# Antibody Fv replacements at the interface with a DUF1801 protein

The target was a DUF1801 domain-containing protein from Chloroflexota.

Target sequence: MGTPFDYAVARLINACAYVKTAHDLATKWRLDLTGGFTLDLYFNETLGKYSYTLIQGSERVMGWDNAAHHPGLANFPHHAHRPDGRIVPSRLGGDPKVDLDQVRQEIETFLSARKLPAE

Starting Fv, with heavy (HC) and light (LC) chains each numbered sequentially: VH: QVQLQQSGPRLVRPSQTLSLTCAISGDSLSKNLHFWSWIRQSPSRGLEWLGRTTVYLLSFNYYAVSVKSRITVNPDTSRNQFTLQLNSVTPEDTALYYCARIRLNRRSGRAFDYWGQGTLVTVSS VL: QSALTQPASVSGSPGQSITISCTGTSSDVGRGGLVSWYQQHPDKAPKVLLYDDSKRASGVSSRFSGSKSGNTASLTISGLQAEDQADYHCSSYTIGATYVFGGGTKLTVL

Modelled complex:
Amino acid sequence: MGTPFDYAVARLINACAYVKTAHDLATKWRLDLTGGFTLDLYFNETLGKYSYTLIQGSERVMGWDNAAHHPGLANFPHHAHRPDGRIVPSRLGGDPKVDLDQVRQEIETFLSARKLPAE
Amino acid sequence: QVQLQQSGPRLVRPSQTLSLTCAISGDSLSKNLHFWSWIRQSPSRGLEWLGRTTVYLLSFNYYAVSVKSRITVNPDTSRNQFTLQLNSVTPEDTALYYCARIRLNRRSGRAFDYWGQGTLVTVSS
Amino acid sequence: QSALTQPASVSGSPGQSITISCTGTSSDVGRGGLVSWYQQHPDKAPKVLLYDDSKRASGVSSRFSGSKSGNTASLTISGLQAEDQADYHCSSYTIGATYVFGGGTKLTVL
């Protein structure tokens, strides 16, 4: 039986042109994207904790999570990790059905602005 | 191992609904995140993708712009099959219709790795 | 009308190499598009040869190779054999999350 999170992931996979393959790893979803990027999607239904991470090689490029490590940011504890290493407020609210659509759009914007390497 | 078996009427009158079924063996419509598509082939247009469905955890459909106002793809998890309904057909819808699978793995990615045998549907008075 | 342009026919002799082109736009073949190639013998369903522009599907001979440059993808068949005589179709999974196909190319082995 799928969770609401799993439904949100499937919706992202269906809508996102950059997703090449998808892996349900039981504890998270791992999506291989165009240009050698990987998107890891984790959500704990019981605790309401999430981590969505865009990776290239072994490096985090950007991410969104709600770990309570950055008091003082707007919309605490929700925050984003930018490609330049900054930690900034995020607009995510903790509901994967809404949040993953926003994550998809931001990733598409990021990937569309870059010259993707030939693979 | 995986087999897609098609069935349905081969002659349809103009303005009626074309209805075809694709039965799946060797895979599950509901237990795996796979996408199930309908594709047609005609001499004038070649291969043309019509749409896809998935019901693994989420029932979601995505249709080609050219047919989106007339098409429905209906999954049936209890029978492990999915159907194509194309409304208001015209002779331009005469084609060889295929169902096909997208597995999204590192062996076939976004390609159609298994196809049904094909059903030639003629739309004529 | 096919969204992607392929030559209607190509021919070659056994042992030769041939290349089939598939040309589209930046939104379907170029940036972000994922090109696949299919072989179709008469009265048979298409069979996937290549995906993700250049990766071979399981069981496909290394005589089949693919490449992409700009808005043009190419399928190359080396060491041409009689059984390679078939129709060849390109497709792309486009940045709109939909599929487009070429018009198909009939390969004749002389």

All structures and outcomes below are computed predictions, and none was verified by measurement.

## HC loops facing target N14 and D32

Round 1 combined F to L at HC position 60 with R to Y at HC position 106, and predicted binding was greatly reduced. In the starting design, HC F60 had rested against target N14, while HC R106 lay against target H23 and formed a salt bridge with target D32. The variant could not be placed reliably, and the effects of its replacements could not be separated.

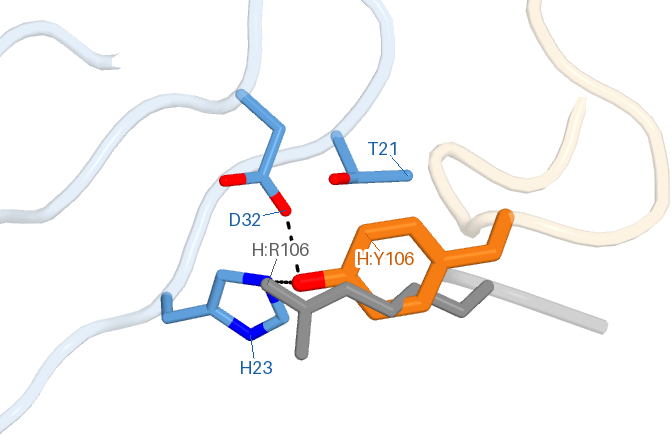
R to Y at HC position 106 near target T21, H23 and D32, with the old side chain gray, the new one orange and target residues blue. Dashes in these pictures mark polar contacts in a single prediction; the discussion ignores those that don't recur across predictions.

In round 2, R to S at HC position 106, made alone, lowered predicted affinity. No dependable binding mode emerged. Serine is short and uncharged, so the starting interface may have relied on arginine reaching target D32. The starting design remained the parent sequence.

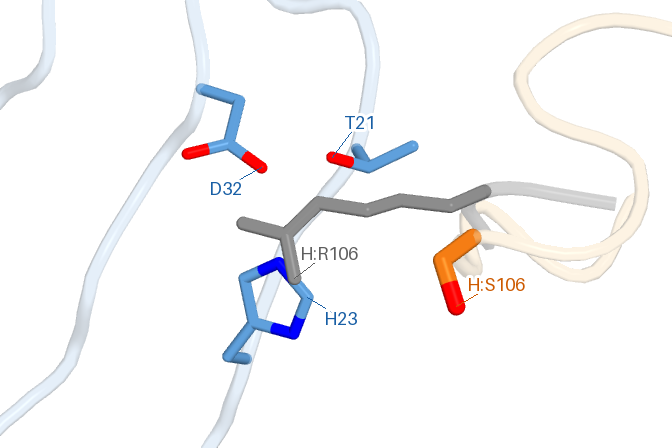
R to S at HC position 106, with target T21, H23 and D32.

## LC loops facing target A17 and K20

Round 3 paired G to D at LC position 33 with Y to V at LC position 93, and the variant was predicted to bind more tightly. Where glycine had made no steady contact, LC D33 formed a salt bridge with target K20 and packed against target T34. LC V93 kept the tyrosine's contact with target A17 using a smaller side chain.

Pairing a carboxylate with the lysine plausibly helped, but neither replacement was tested alone, and the binder also shifted. HC Y62 gained a hydrogen bond to the backbone of target N14, HC L57 exchanged target G2 for A10, and HC L33 and F35 lost contact with target W29 and I13, respectively. Both replacements entered the parent sequence.

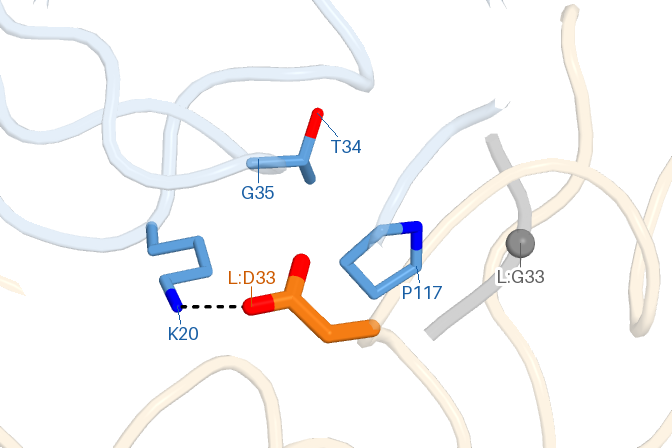
G to D at LC position 33, with target K20, T34, G35 and P117 and the old binder superposed on the new pose.

## CDR-H2 and CDR-H3 along the target helix and strand

The round 4 variant, R to N at HC position 52, was inferior to the parent sequence by the score. Arginine had hydrogen-bonded to both the side chain and backbone of target N14. Asparagine, although polar, was probably too short to do so and made no lasting contact. The hydrogen bond from HC Y62 to the same residue also disappeared.

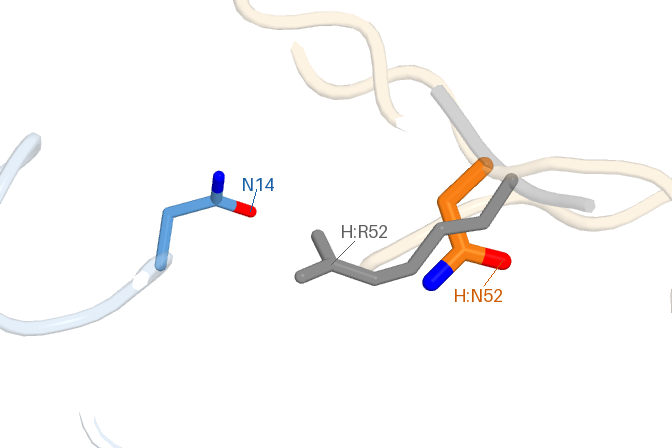
R to N at HC position 52, with target N14.

Round 5 introduced L to I at HC position 58 and L to R at HC position 104, and predicted binding was reduced. Isoleucine preserved the contact with target Y7. HC L104 had shared a backbone-to-backbone hydrogen bond with target A22, whereas arginine bonded to the backbone of target V19 and K20. HC R110 also lost its bond to target I13, suggesting that the new arginine disturbed an existing network.

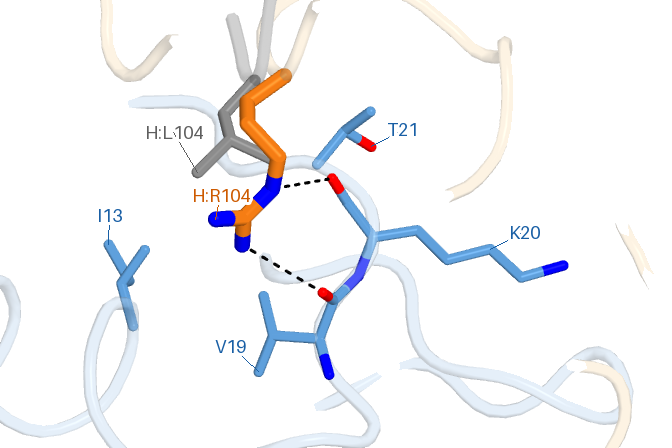
L to R at HC position 104, with target I13, V19, K20 and T21.

In round 6, L to V at HC position 57 and R to Y at HC position 110 gave much lower predicted affinity. HC L57 had touched target A10, and HC R110 had hydrogen-bonded to the backbone of target I13, C16 and V19. The variant's placement was uncertain. Tyrosine cannot donate several hydrogen bonds as arginine does, which offered a likely but unisolated cause.

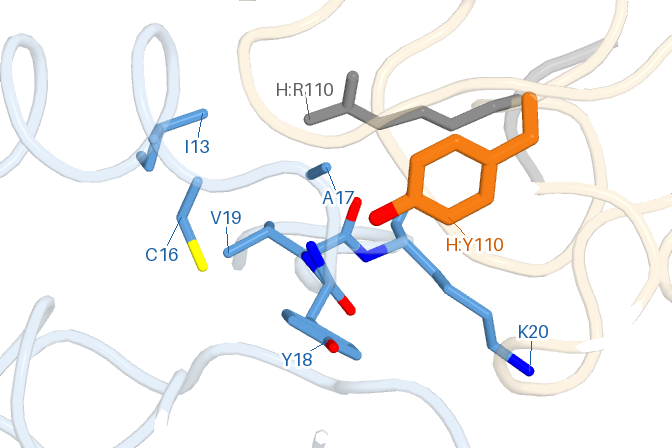
R to Y at HC position 110, overlaid on the earlier pose, with target I13 and C16 through K20.

## CDR-L3 and the HC loops

With L to N at HC position 57 and A to R at LC position 97, the round 7 variant was predicted to bind far more weakly. The original side chains had made nonpolar contacts with target A10 and A17, respectively. Polar or charged groups may have suited these alanines poorly, although no reliable complex was available to show this.

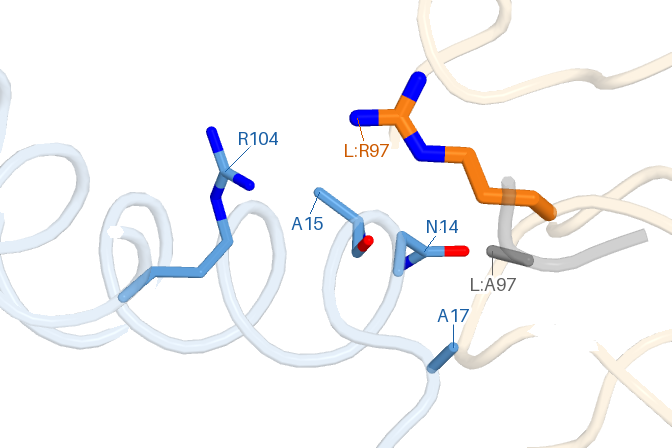
A to R at LC position 97, overlaid on the earlier pose, with target N14, A15, A17 and R104.

Round 8 tested S to N at HC position 108 with A to H at LC position 97, and predicted affinity fell sharply. HC S108 had only grazed target T21, and the new contacts could not be assigned. Together with round 7, this suggested little room for a large side chain beside target A17, though each round included a second replacement.

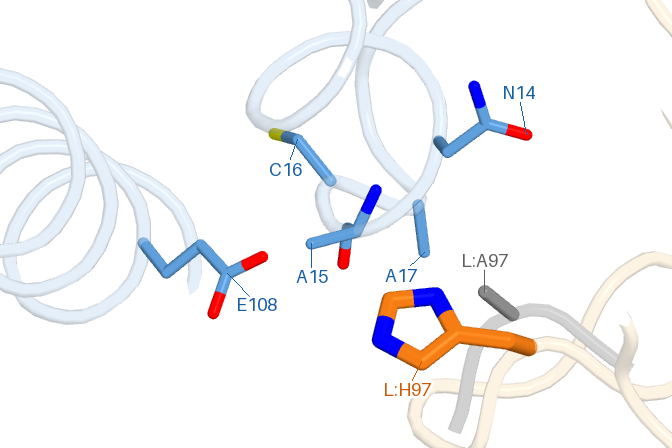
A to H at LC position 97, with target N14 through A17 and E108.

## The target strand from K20 to A22

In round 9, L to F at HC position 104 and S to G at HC position 108 reduced predicted binding. Phenylalanine lay against target I13, V19, K20 and T21 but lacked the backbone hydrogen bond to target A22, while glycine made only marginal contact. The added packing may not have repaid the lost bond, or glycine may have loosened the loop.

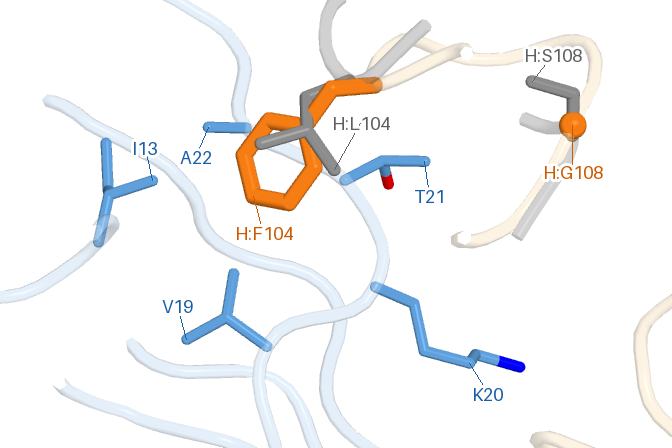
L to F at HC position 104 and S to G at HC position 108, with target I13 and V19 through A22.

Round 10 combined L to F at HC position 104 with D to E at LC position 33 and was far inferior by the score. No trustworthy pose was obtained. Because the loss exceeded that of round 9, the longer glutamate may have fitted poorly where aspartate had met target K20 and T34, despite retaining the charge.

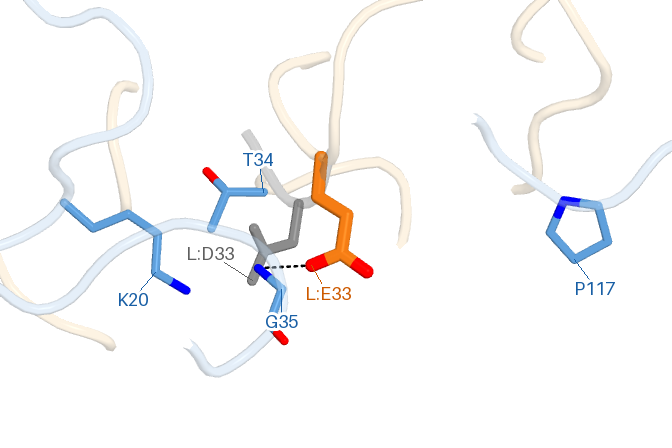
D to E at LC position 33, with target K20, T34, G35 and P117.

In round 11, N to E at HC position 105 left predicted binding essentially unchanged. Asparagine had brushed target A22 and glutamate brushed target T21, consistent with a peripheral position. HC R110 lost its bond to target I13 without evident cost. The replacement was not retained.

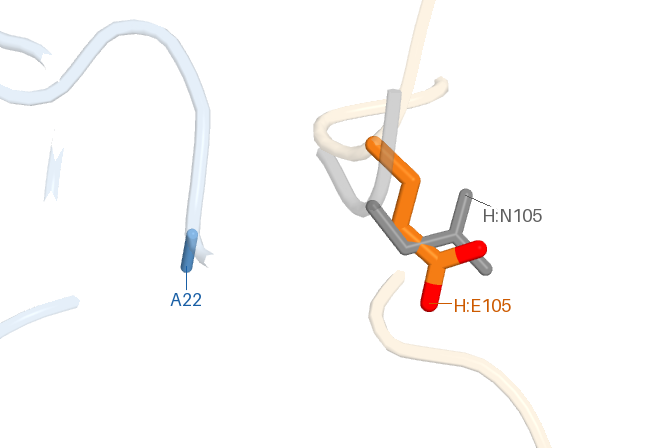
N to E at HC position 105, with target A22.

## The target helix from A10 to N14

Round 12, F to D at HC position 60, greatly lowered predicted affinity. In the parent sequence, the ring had covered target A10, R11 and N14, whereas the variant had no well-defined placement. This helix face appeared to favor broad packing over a small carboxylate, even with target R11 nearby.

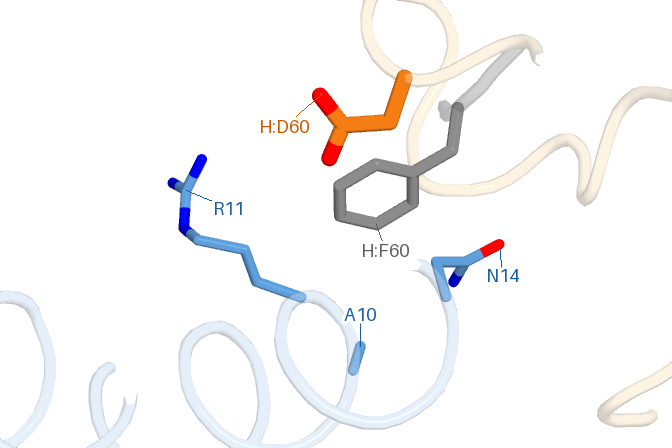
F to D at HC position 60, overlaid on the earlier pose, with target A10, R11 and N14.

## CDR-L1 and CDR-H3 around target Y18 and T21

Round 13 introduced G to S at HC position 109 and G to F at LC position 32, and predicted binding was greatly improved. HC position 109 remained in only light contact with the target strand. LC G32 had scarcely reached target L116, but phenylalanine packed against target A17, Y18 and T34.

Burial of this largely nonpolar patch was the likelier explanation, although the replacements were not separated. Elsewhere, HC R106 regained its salt bridge with target D32, and LC R31 gained a hydrogen bond to the backbone of target S112. This variant became the parent sequence.

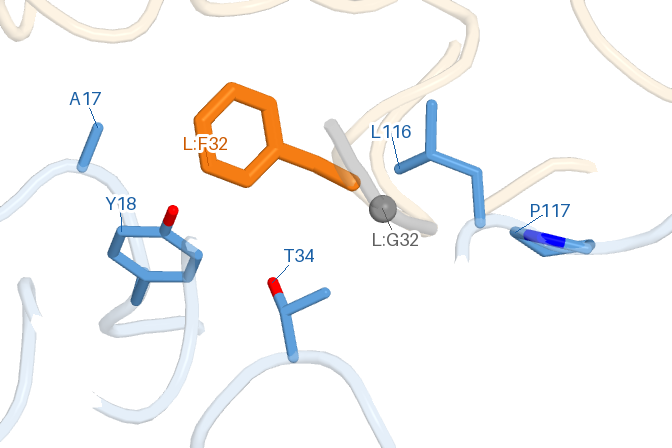
G to F at LC position 32, with target A17, Y18, T34, L116 and P117.

In round 14, R to S at HC position 106 raised predicted affinity and was retained. Serine gave up the salt bridge with target D32 and only skimmed target T21, so local contacts did not explain the gain. Farther away, HC Y56 gained packing against target D6 and A10, and HC F60 against target Y7, while HC L57 left target D6 and HC L104 left target K20. The same replacement had been unfavorable in round 2; the intervening changes may have made the salt bridge dispensable.

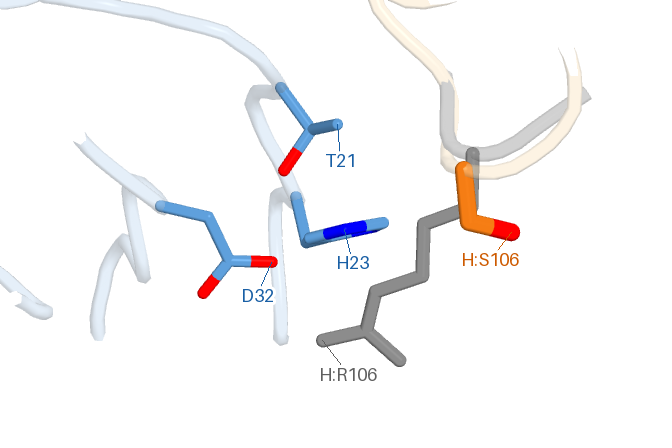
R to S at HC position 106, with target T21, H23 and D32.

## The interface as a whole

The round 14 design was the best overall, with a confidently modelled interface and far higher predicted affinity than the start. Its new residues were HC S106 and S109 and LC F32, D33 and V93.

Final sequence: VH: QVQLQQSGPRLVRPSQTLSLTCAISGDSLSKNLHFWSWIRQSPSRGLEWLGRTTVYLLSFNYYAVSVKSRITVNPDTSRNQFTLQLNSVTPEDTALYYCARIRLNSRSSRAFDYWGQGTLVTVSS VL: QSALTQPASVSGSPGQSITISCTGTSSDVGRFDLVSWYQQHPDKAPKVLLYDDSKRASGVSSRFSGSKSGNTASLTISGLQAEDQADYHCSSVTIGATYVFGGGTKLTVL

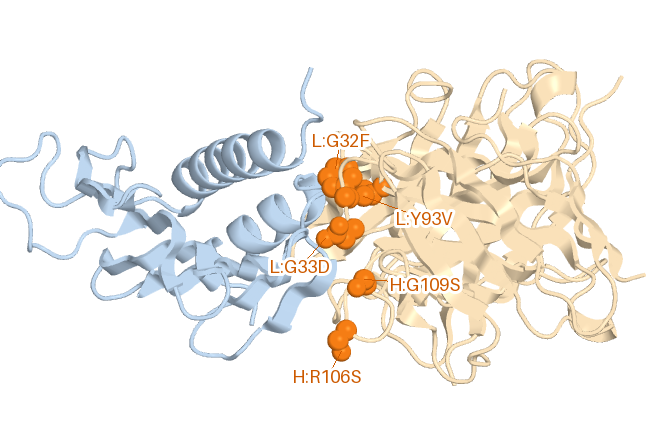
The final complex, with the target pale blue, the binder pale orange and side chains differing from the start as orange spheres.

Along the target helix, the predictions favored an aromatic ring at HC position 60 and a long hydrogen-bond donor at HC position 52, facing target N14. In CDR-H3, they favored HC R110 bonding to the target loop backbone and HC L104 pairing with the backbone of target A22. The preferred LC combined an aromatic residue at position 32 against target A17 and Y18, aspartate at position 33, and small nonpolar residues at positions 93 and 97. In the final model, LC D33 lay against target T34, while LC D52 supplied the salt bridge to target K20.

The predictions disfavored shortening HC R52 or placing an acid at HC position 60. On the evidence of paired replacements only, they also disfavored tyrosine at HC position 110, glutamate at LC position 33, and bulkier residues at HC position 104 or LC position 97. The preference at HC position 106 depended on the rest of the interface.